A largely nonpolar surface interrupted by acidic side chains poses a double problem: a binder must cover the hydrophobic groups without stranding carboxylates away from water or hydrogen-bond donors. Here, a nanobody addresses such a site on an AB hydrolase-1 domain-containing protein from an unclassified Nostoc. All structures and substitution effects come from calculation, not from experiment.

Target sequence: MQRKTFKTSDGAQLSYISAGRGKPIVLLHGWSQSAEQFKYQIPVFAEHYHAIAIDLRGHGESEKVSFGYRISRLSKDIQELIGALQLEKPHLLGHSMGCAIIWSYLDLFGLDEIDRLVLVDHPSGQPENGMQIALIH

Starting nanobody: EVQLVESGGGLVQAGGSLRLFCAASGFTVSDYVFAWLRQAPGKRREWVALILMSGRTFYADSVKDRFTISRDNAKNTVSLQMNSLKPEDTAIYFCARLGSEVPPLWGQGTQVTVSS

Backbone model:
């Protein structure tokens, strides 16, 4: 499990946790949370996936910028993360506001560069909880 | 109370058409993202179609160009027009309300059976 950063096109430094290898899955936390929301899920995902859990701007270890808190910018940050890491057809997983970012992402950028969507409807918890919402392809 | 009720399922010959309806009560359909999913016997529930709040739509490859998801704000319904039906489309079809700040809401499903 490694913590890394990238810089967005509007100048924000964002932090993410990277673990595992293979098919990428990007984990989007809810409002007022951080990548730590997924701390029990990341090791499980890393057994079969390249798990990437972002700290959204203003959250966790990401820069607390004074700008860019529109949902559309958060979705663009995800697109820029995908580009910066050269991720090929990642899955996207979202919890709460993370789901809103996914919907905005689809509205702005479409689905062609994304594999599956995973929508989680309960707080992060024990590793055995797994995904609570049907996998969307 | 807040609920979704699916209807319009039934038995249809291969090559035929059906229109499914998802009637919402207790909330406004245009405020949420909606999906149609289906579950065939012995299979996992799979995604079929998605409609965003903006009205933009997405479809699974297996149904693309045959199925159309739409929203009727006046009737507070979401619908799925299914054309060129195949035996492989046989399933229970579920309507789901998806949101950012609320848990998903599911209907109880409507059976679609496509005979050859």
């Amino acid at each position: 499990m490694q913590r890394k950063t990238f810089k967005t096109s509007d100048g924000a430094q964002l932090s993410y946790i990277s673990a595992g290898r293979g098919k990428p899955i990007v984990l989007l936390h809810g409002w007022s949370q951080s990548a730590e929301q997924f701390k029990y899920q990341i090791p499980v995902f890393a057994e079969h996936y390249h798990a990437i859990a972002i700290d959204l701007r203003g959250h966790g270890e990401s820069e607390k910028v004074s700008f860019g808190y529109r949902i559309s910018r958060l979705s663009k940050d995800i697109q820029e993360l995908i580009g910066a890491l050269q991720l090929e057809k990642p899955h996207l997983l979202g919890h709460s506001m993370g789901c809103a970012i996914i919907w905005s992402y689809l509205d702005l950028f479409g689905l062609d560069e994304i594999d599956r969507l995973v929508l989680v409807d309960h707080p992060s918890g024990q590793p055995e909880n797994g995904m609570q919402i049907a996998l969307i392809h | 109370e807040v609920q979704l009720v699916e209807s319009g399922g039934g038995l249809v010959q291969a090559g035929g058409s059906l229109r499914l309806f998802c009637a919402a009560s207790g909330f406004t359909v245009s405020d949420y993202v909606f999906a149609w999913l289906r579950q065939a016997p012995g299979k996992r529930r799979e995604w079929v179609a998605l409609i965003l709040m903006s009205g933009r739509t997405f479809y699974a490859d297996s149904v693309k160009d045959r199925f159309t998801i739409s929203r009727d704000n006046a009737k507070n319904t979401v619908s799925l027009q299914m054309n060129s039906l195949k035996p492989e489309d046989t399933a229970i079809y579920f309507c789901a309300r998806l949101g950012s700040e609320v848990p998903p809401l599911w209907g109880q499903g409507t059976q679609v059976t496509v005979s050859s």

Numbering is sequential along each chain, with no antibody scheme. In the starting model, binder V33 (CDR1), L50 (CDR2) and L98 (CDR3) surround target W103. In CDR2, L52, S54 and R56 engage target D107, while F58 covers target L106, G110 and L111. Framework W47 meets target I136 and H137. Each mutant is compared with the parent, the best design so far.

## Mutant 1: F58W, S100Y

Combining F58W in CDR2 with S100Y in CDR3 is computed to be strongly unfavorable. Tryptophan keeps phenylalanine's contacts with target G110 and L111 but loses L106. Tyrosine, like serine, rests against target A100. The added bulk gains no new partner, and either substitution could be responsible.

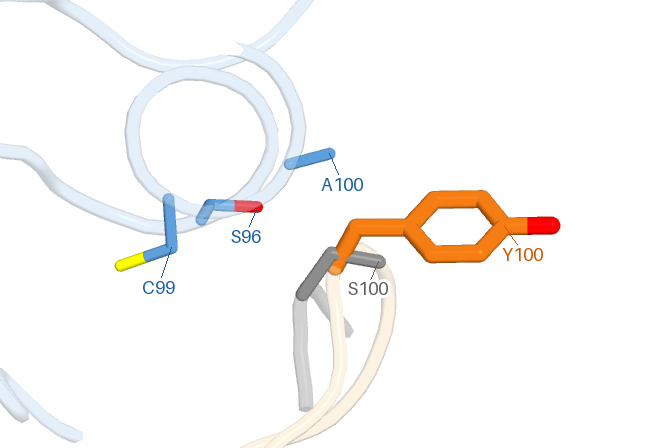
S100Y beside target S96, C99 and A100, with the old side chain gray, the new one orange and target residues blue. Only one of the repeated predictions is pictured each time, with dashes for its possible hydrogen bonds; the description keeps to bonds found in a majority of the models.

## Mutant 2: R56Y, S100E

The calculation strongly disfavors R56Y with S100E. In the parent, R56 hydrogen-bonds to the backbone of target L106 and D107, and S100 contacts target A100. The mutant cannot be placed reliably, so lost hydrogen bonds and an awkwardly located charge are only possible causes.

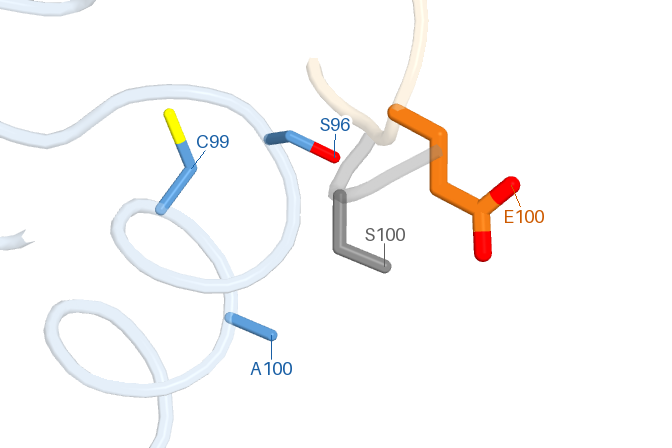
S100E overlaid on the parent pose, near target S96, C99 and A100.

## Mutant 3: V33L, R56G, S100P

Together, V33L, R56G and S100P are computed to be highly unfavorable. They enlarge a side chain against target W103, remove arginine's hydrogen-bond donors and constrain the backbone beside target A100. No dependable binding geometry emerges to distinguish these effects.

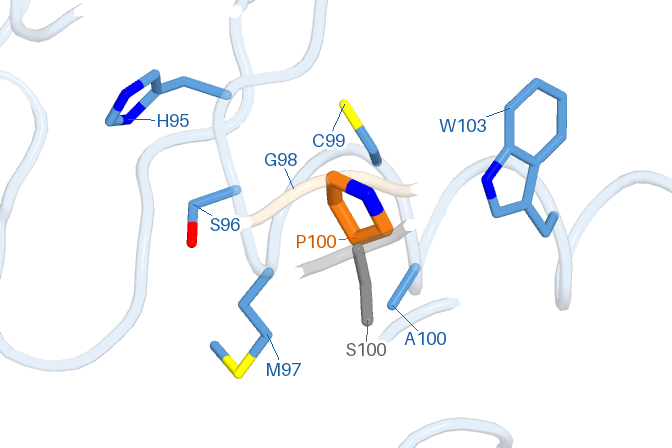
S100P overlaid on the parent pose, near target C99, A100 and W103.

## Mutant 4: L52R, G99H, P104S

The set L52R, G99H and P104S is heavily disfavored by the calculation. Parent L52 lies against target L106 and D107; in CDR3, G99 grazes target C99 and W103, and P104 contacts target D121 and I133. Greater polarity or crowding may disturb this packing, but the mutant's placement is uncertain.

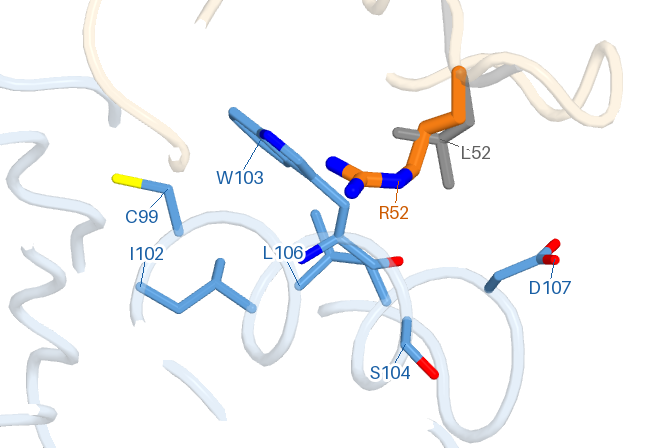
L52R overlaid on the parent pose, near target W103, L106 and D107.

## Mutant 5: R56I

R56I alone is computed to be strongly unfavorable, leaving the complex poorly defined. Isoleucine's side chain cannot reproduce arginine's hydrogen bonds to the backbone of target L106 and D107. Carbonyls near a helix end often need outside donors, which plausibly explains the cost.

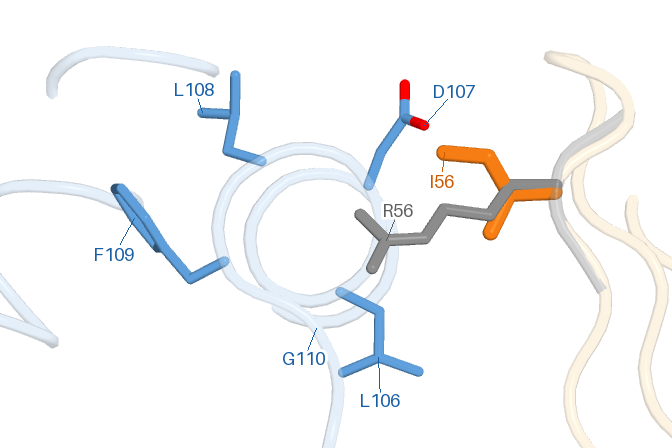
R56I overlaid on the parent pose, beside target L106 through G110.

## Mutant 6: F58H

The calculation sharply disfavors F58H and yields no trustworthy arrangement. Histidine remains aromatic but is smaller and more polar, probably a poor match for the nonpolar patch that phenylalanine covers at target L106, G110 and L111.

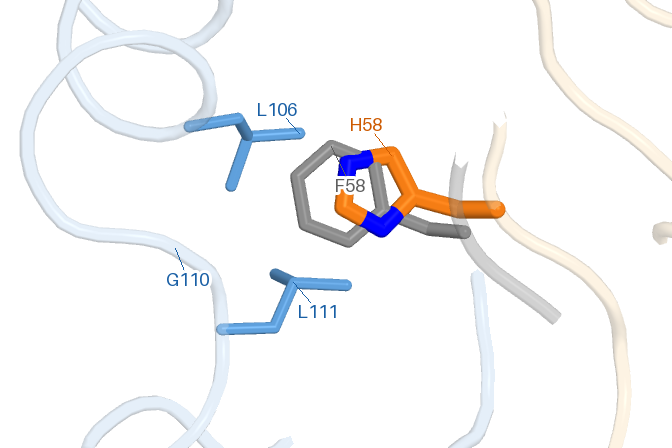
F58H with target L106, G110 and L111.

## Mutant 7: V33I, F58L, G99S

Introducing V33I, F58L and G99S is computed to be very unfavorable. Binder positions 33 and 99 grow beside target W103, while position 58 loses the ring that covers target L106, G110 and L111. Shape may matter as well as hydrophobicity, although the new contacts cannot be assigned.

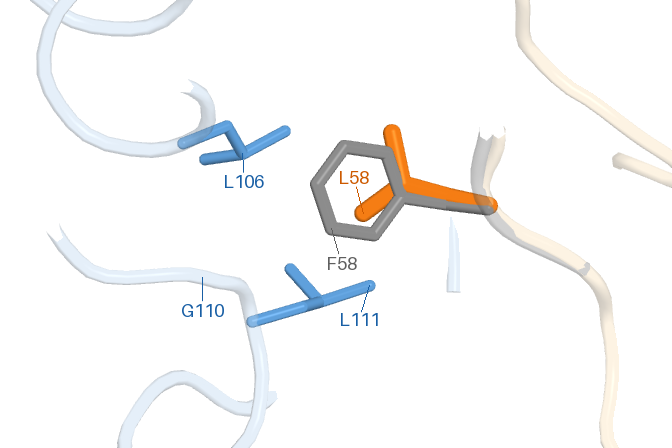
F58L overlaid on the parent pose, with target L106, G110 and L111.

## Mutant 8: L52V, L98F

L52V with L98F is strongly disfavored by the calculation. The shorter valine retains target D107 but loses L106, while phenylalanine keeps target W103 and adds L119. Elsewhere, binder R56 loses its hydrogen bond to the target L106 backbone, and binder P104 leaves target I133. The added packing apparently fails to offset these losses.

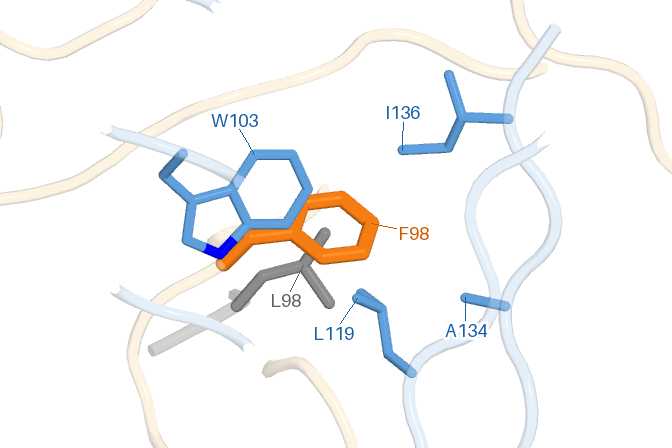
L98F with target W103, L119, A134 and I136.

## Mutant 9: V33G, G99K

The computed effect of V33G and G99K is highly unfavorable. Glycine removes a side chain that rests on target W103, and lysine brings bulk and charge near the same ring. Either could be harmful, and the complex is too uncertain to tell.

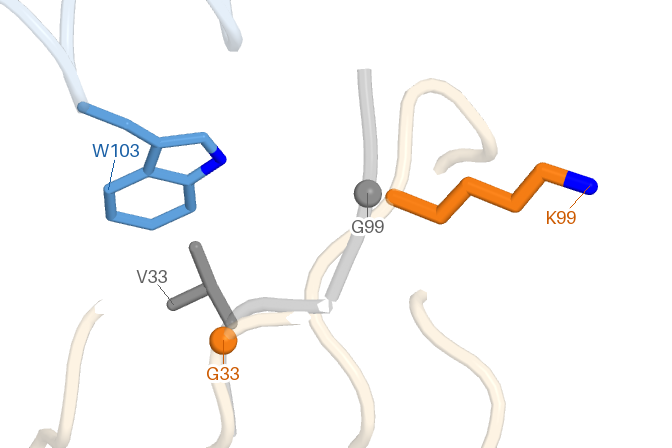
G99K and V33G overlaid on the parent pose, with target W103.

## Mutant 10: R56L

The calculation strongly disfavors R56L and gives no reliable orientation. Like isoleucine, leucine offers no side-chain donor to the backbone of target L106 and D107. The shared outcome points to the loss of arginine's hydrogen bonding, charge or reach more than to a particular branching pattern.

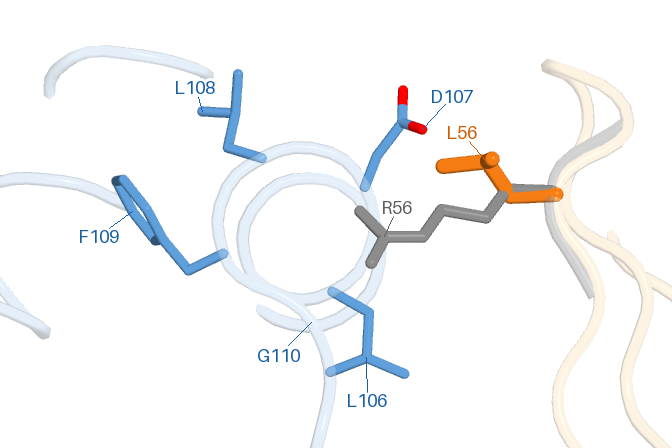
R56L overlaid on the parent pose, beside target L106 through G110.

## Mutant 11: V102T, P104N

The CDR3 substitutions V102T and P104N are computed to be favorable, and this mutant replaces the starting design as parent. Where proline packs against target D121 and I133, asparagine hydrogen-bonds to D121 through both backbone and side chain and contacts target M131. Threonine brushes target D121, whereas valine has no steady partner, and binder S100 gains target C99. Supplying donors to the carboxylate, including a backbone NH that proline lacks, plausibly helps, although neither substitution is tested alone.

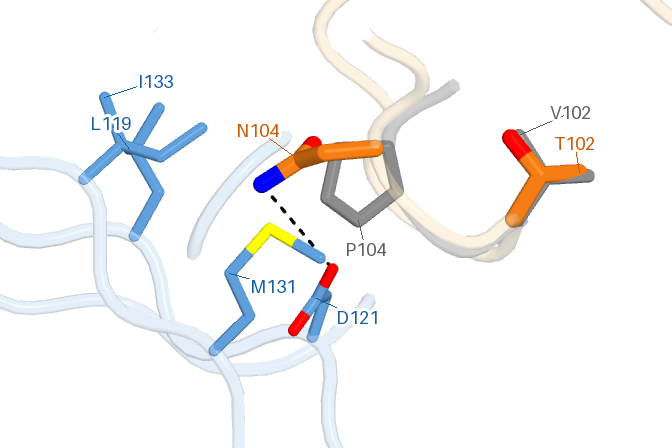
P104N and V102T with target L119, D121, M131 and I133.

## Mutant 12: T102I

T102I is disfavored by the calculation, so threonine stays. Its light contact with target D121 disappears, binder N104 loses its backbone hydrogen bond and packing with that aspartate, and binder S100 loses target C99. Threonine may therefore help to position the loop despite touching little itself.

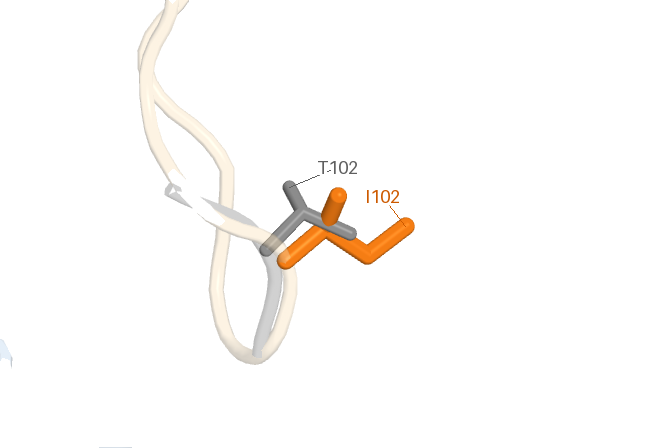
T102I, with no target residue near enough to be drawn.

## Mutant 13: G99P

The calculation favors G99P, which is carried forward. Glycine only skims target C99 and W103, whereas proline sits against target C99, L119 and D121 and forms a backbone hydrogen bond to target W103. Binder S100 gives up target C99 and A100. The new interactions, perhaps aided by a stiffer CDR3, appear to outweigh that loss.

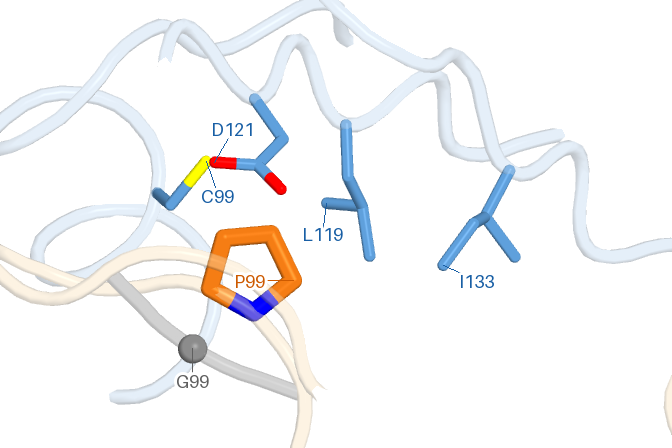
G99P with target C99, L119, D121 and I133.

## Mutant 14: L50I, M53V, N104M

Jointly, L50I, M53V and N104M are computed to be favorable, and all enter the parent. In CDR2, position 50 trades packing against target W103 for a glancing contact with target L135, and position 53 has no steady contact before or after. Methionine at 104 keeps the backbone hydrogen bond and packing with target D121 while exchanging target M131 for I133. Binder L98 loses a contact with target L119. These changes do not clearly explain the gain or single out its source.

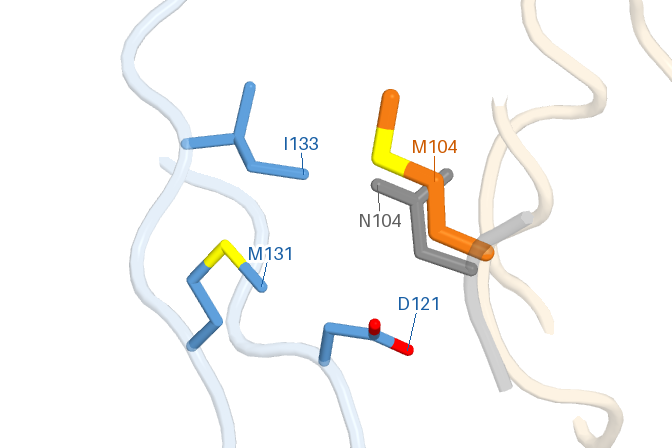
N104M with target D121, M131 and I133.

## Mutant 15: R56S, F58W, L98D

R56S, F58W and L98D together are heavily disfavored by the calculation, with no well-defined complex. Serine is probably too short to replace arginine at the target L106 and D107 backbone, tryptophan enlarges the ring facing target L106, G110 and L111, and aspartate puts a charge where leucine meets target W103.

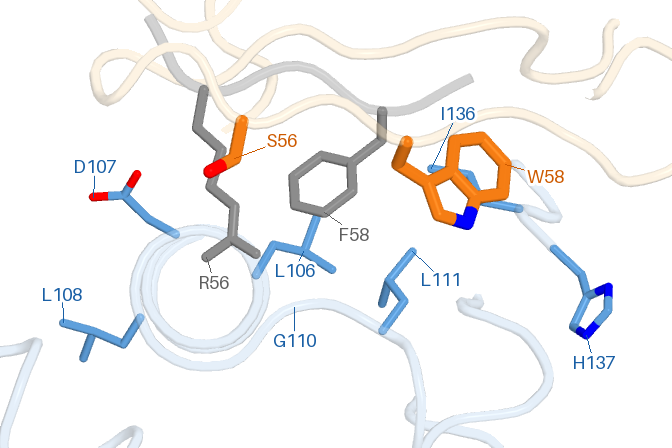
F58W and R56S with target L106, D107, G110 and L111.

## Mutant 16: L98S

L98S is computed to be strongly unfavorable, and the parent is retained. Although the mutant's position is unresolved, a small polar serine presumably cannot replace leucine's hydrophobic packing against target W103.

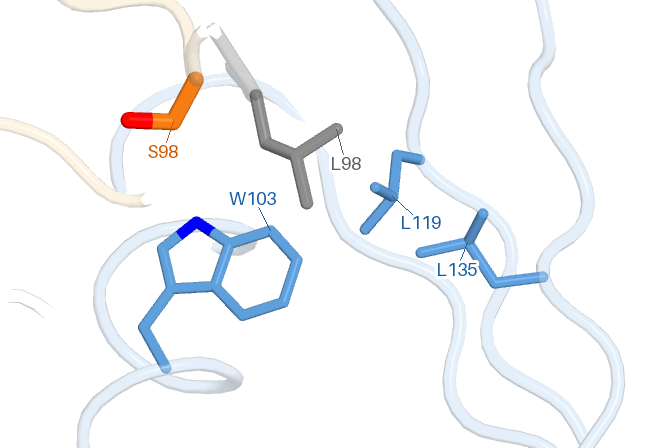
L98S overlaid on the parent pose, with target W103, L119 and L135.

## Final design and predicted preferences

The best design is mutant 14, carrying L50I, M53V, G99P, V102T and P104M relative to the start. The calculation strongly favors it over the starting nanobody, and its interface is confidently predicted.

Final sequence: EVQLVESGGGLVQAGGSLRLFCAASGFTVSDYVFAWLRQAPGKRREWVAIILVSGRTFYADSVKDRFTISRDNAKNTVSLQMNSLKPEDTAIYFCARLPSETPMLWGQGTQVTVSS

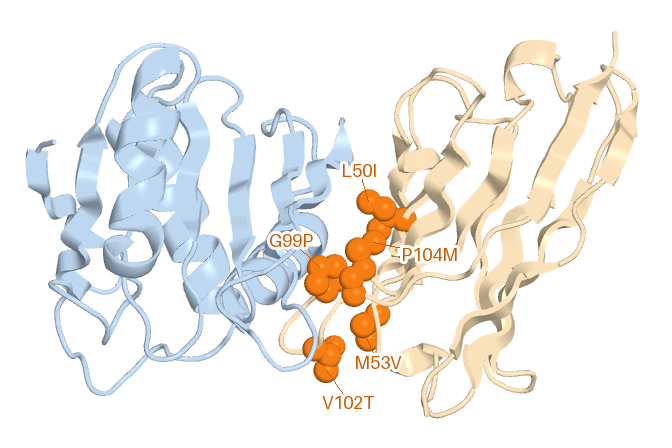
The final complex, with the target pale blue, the binder pale orange and side chains that differ from the start as orange spheres.

The predictions favor close nonpolar packing combined with well-placed hydrogen bonds. In CDR2, they prefer arginine at 56 for the backbone of target L106 and D107, and phenylalanine at 58 for target L106, G110 and L111. Binder L52 packs alongside, and S54 hydrogen-bonds to target D107. Hydrophobic binder V33 and L98 cover target W103, while framework W47 lies along target L135 to H137.

In CDR3, the predictions favor proline at 99, threonine over isoleucine at 102, and a residue at 104 whose backbone can donate to target D121, without requiring a polar side chain there. Binder E101 adds packing against target M97. They argue against aliphatic residues at 56, histidine at 58 and serine at 98. Other replacements at those positions, and changes at 33 and 52, warrant caution but are disfavored only as parts of combinations.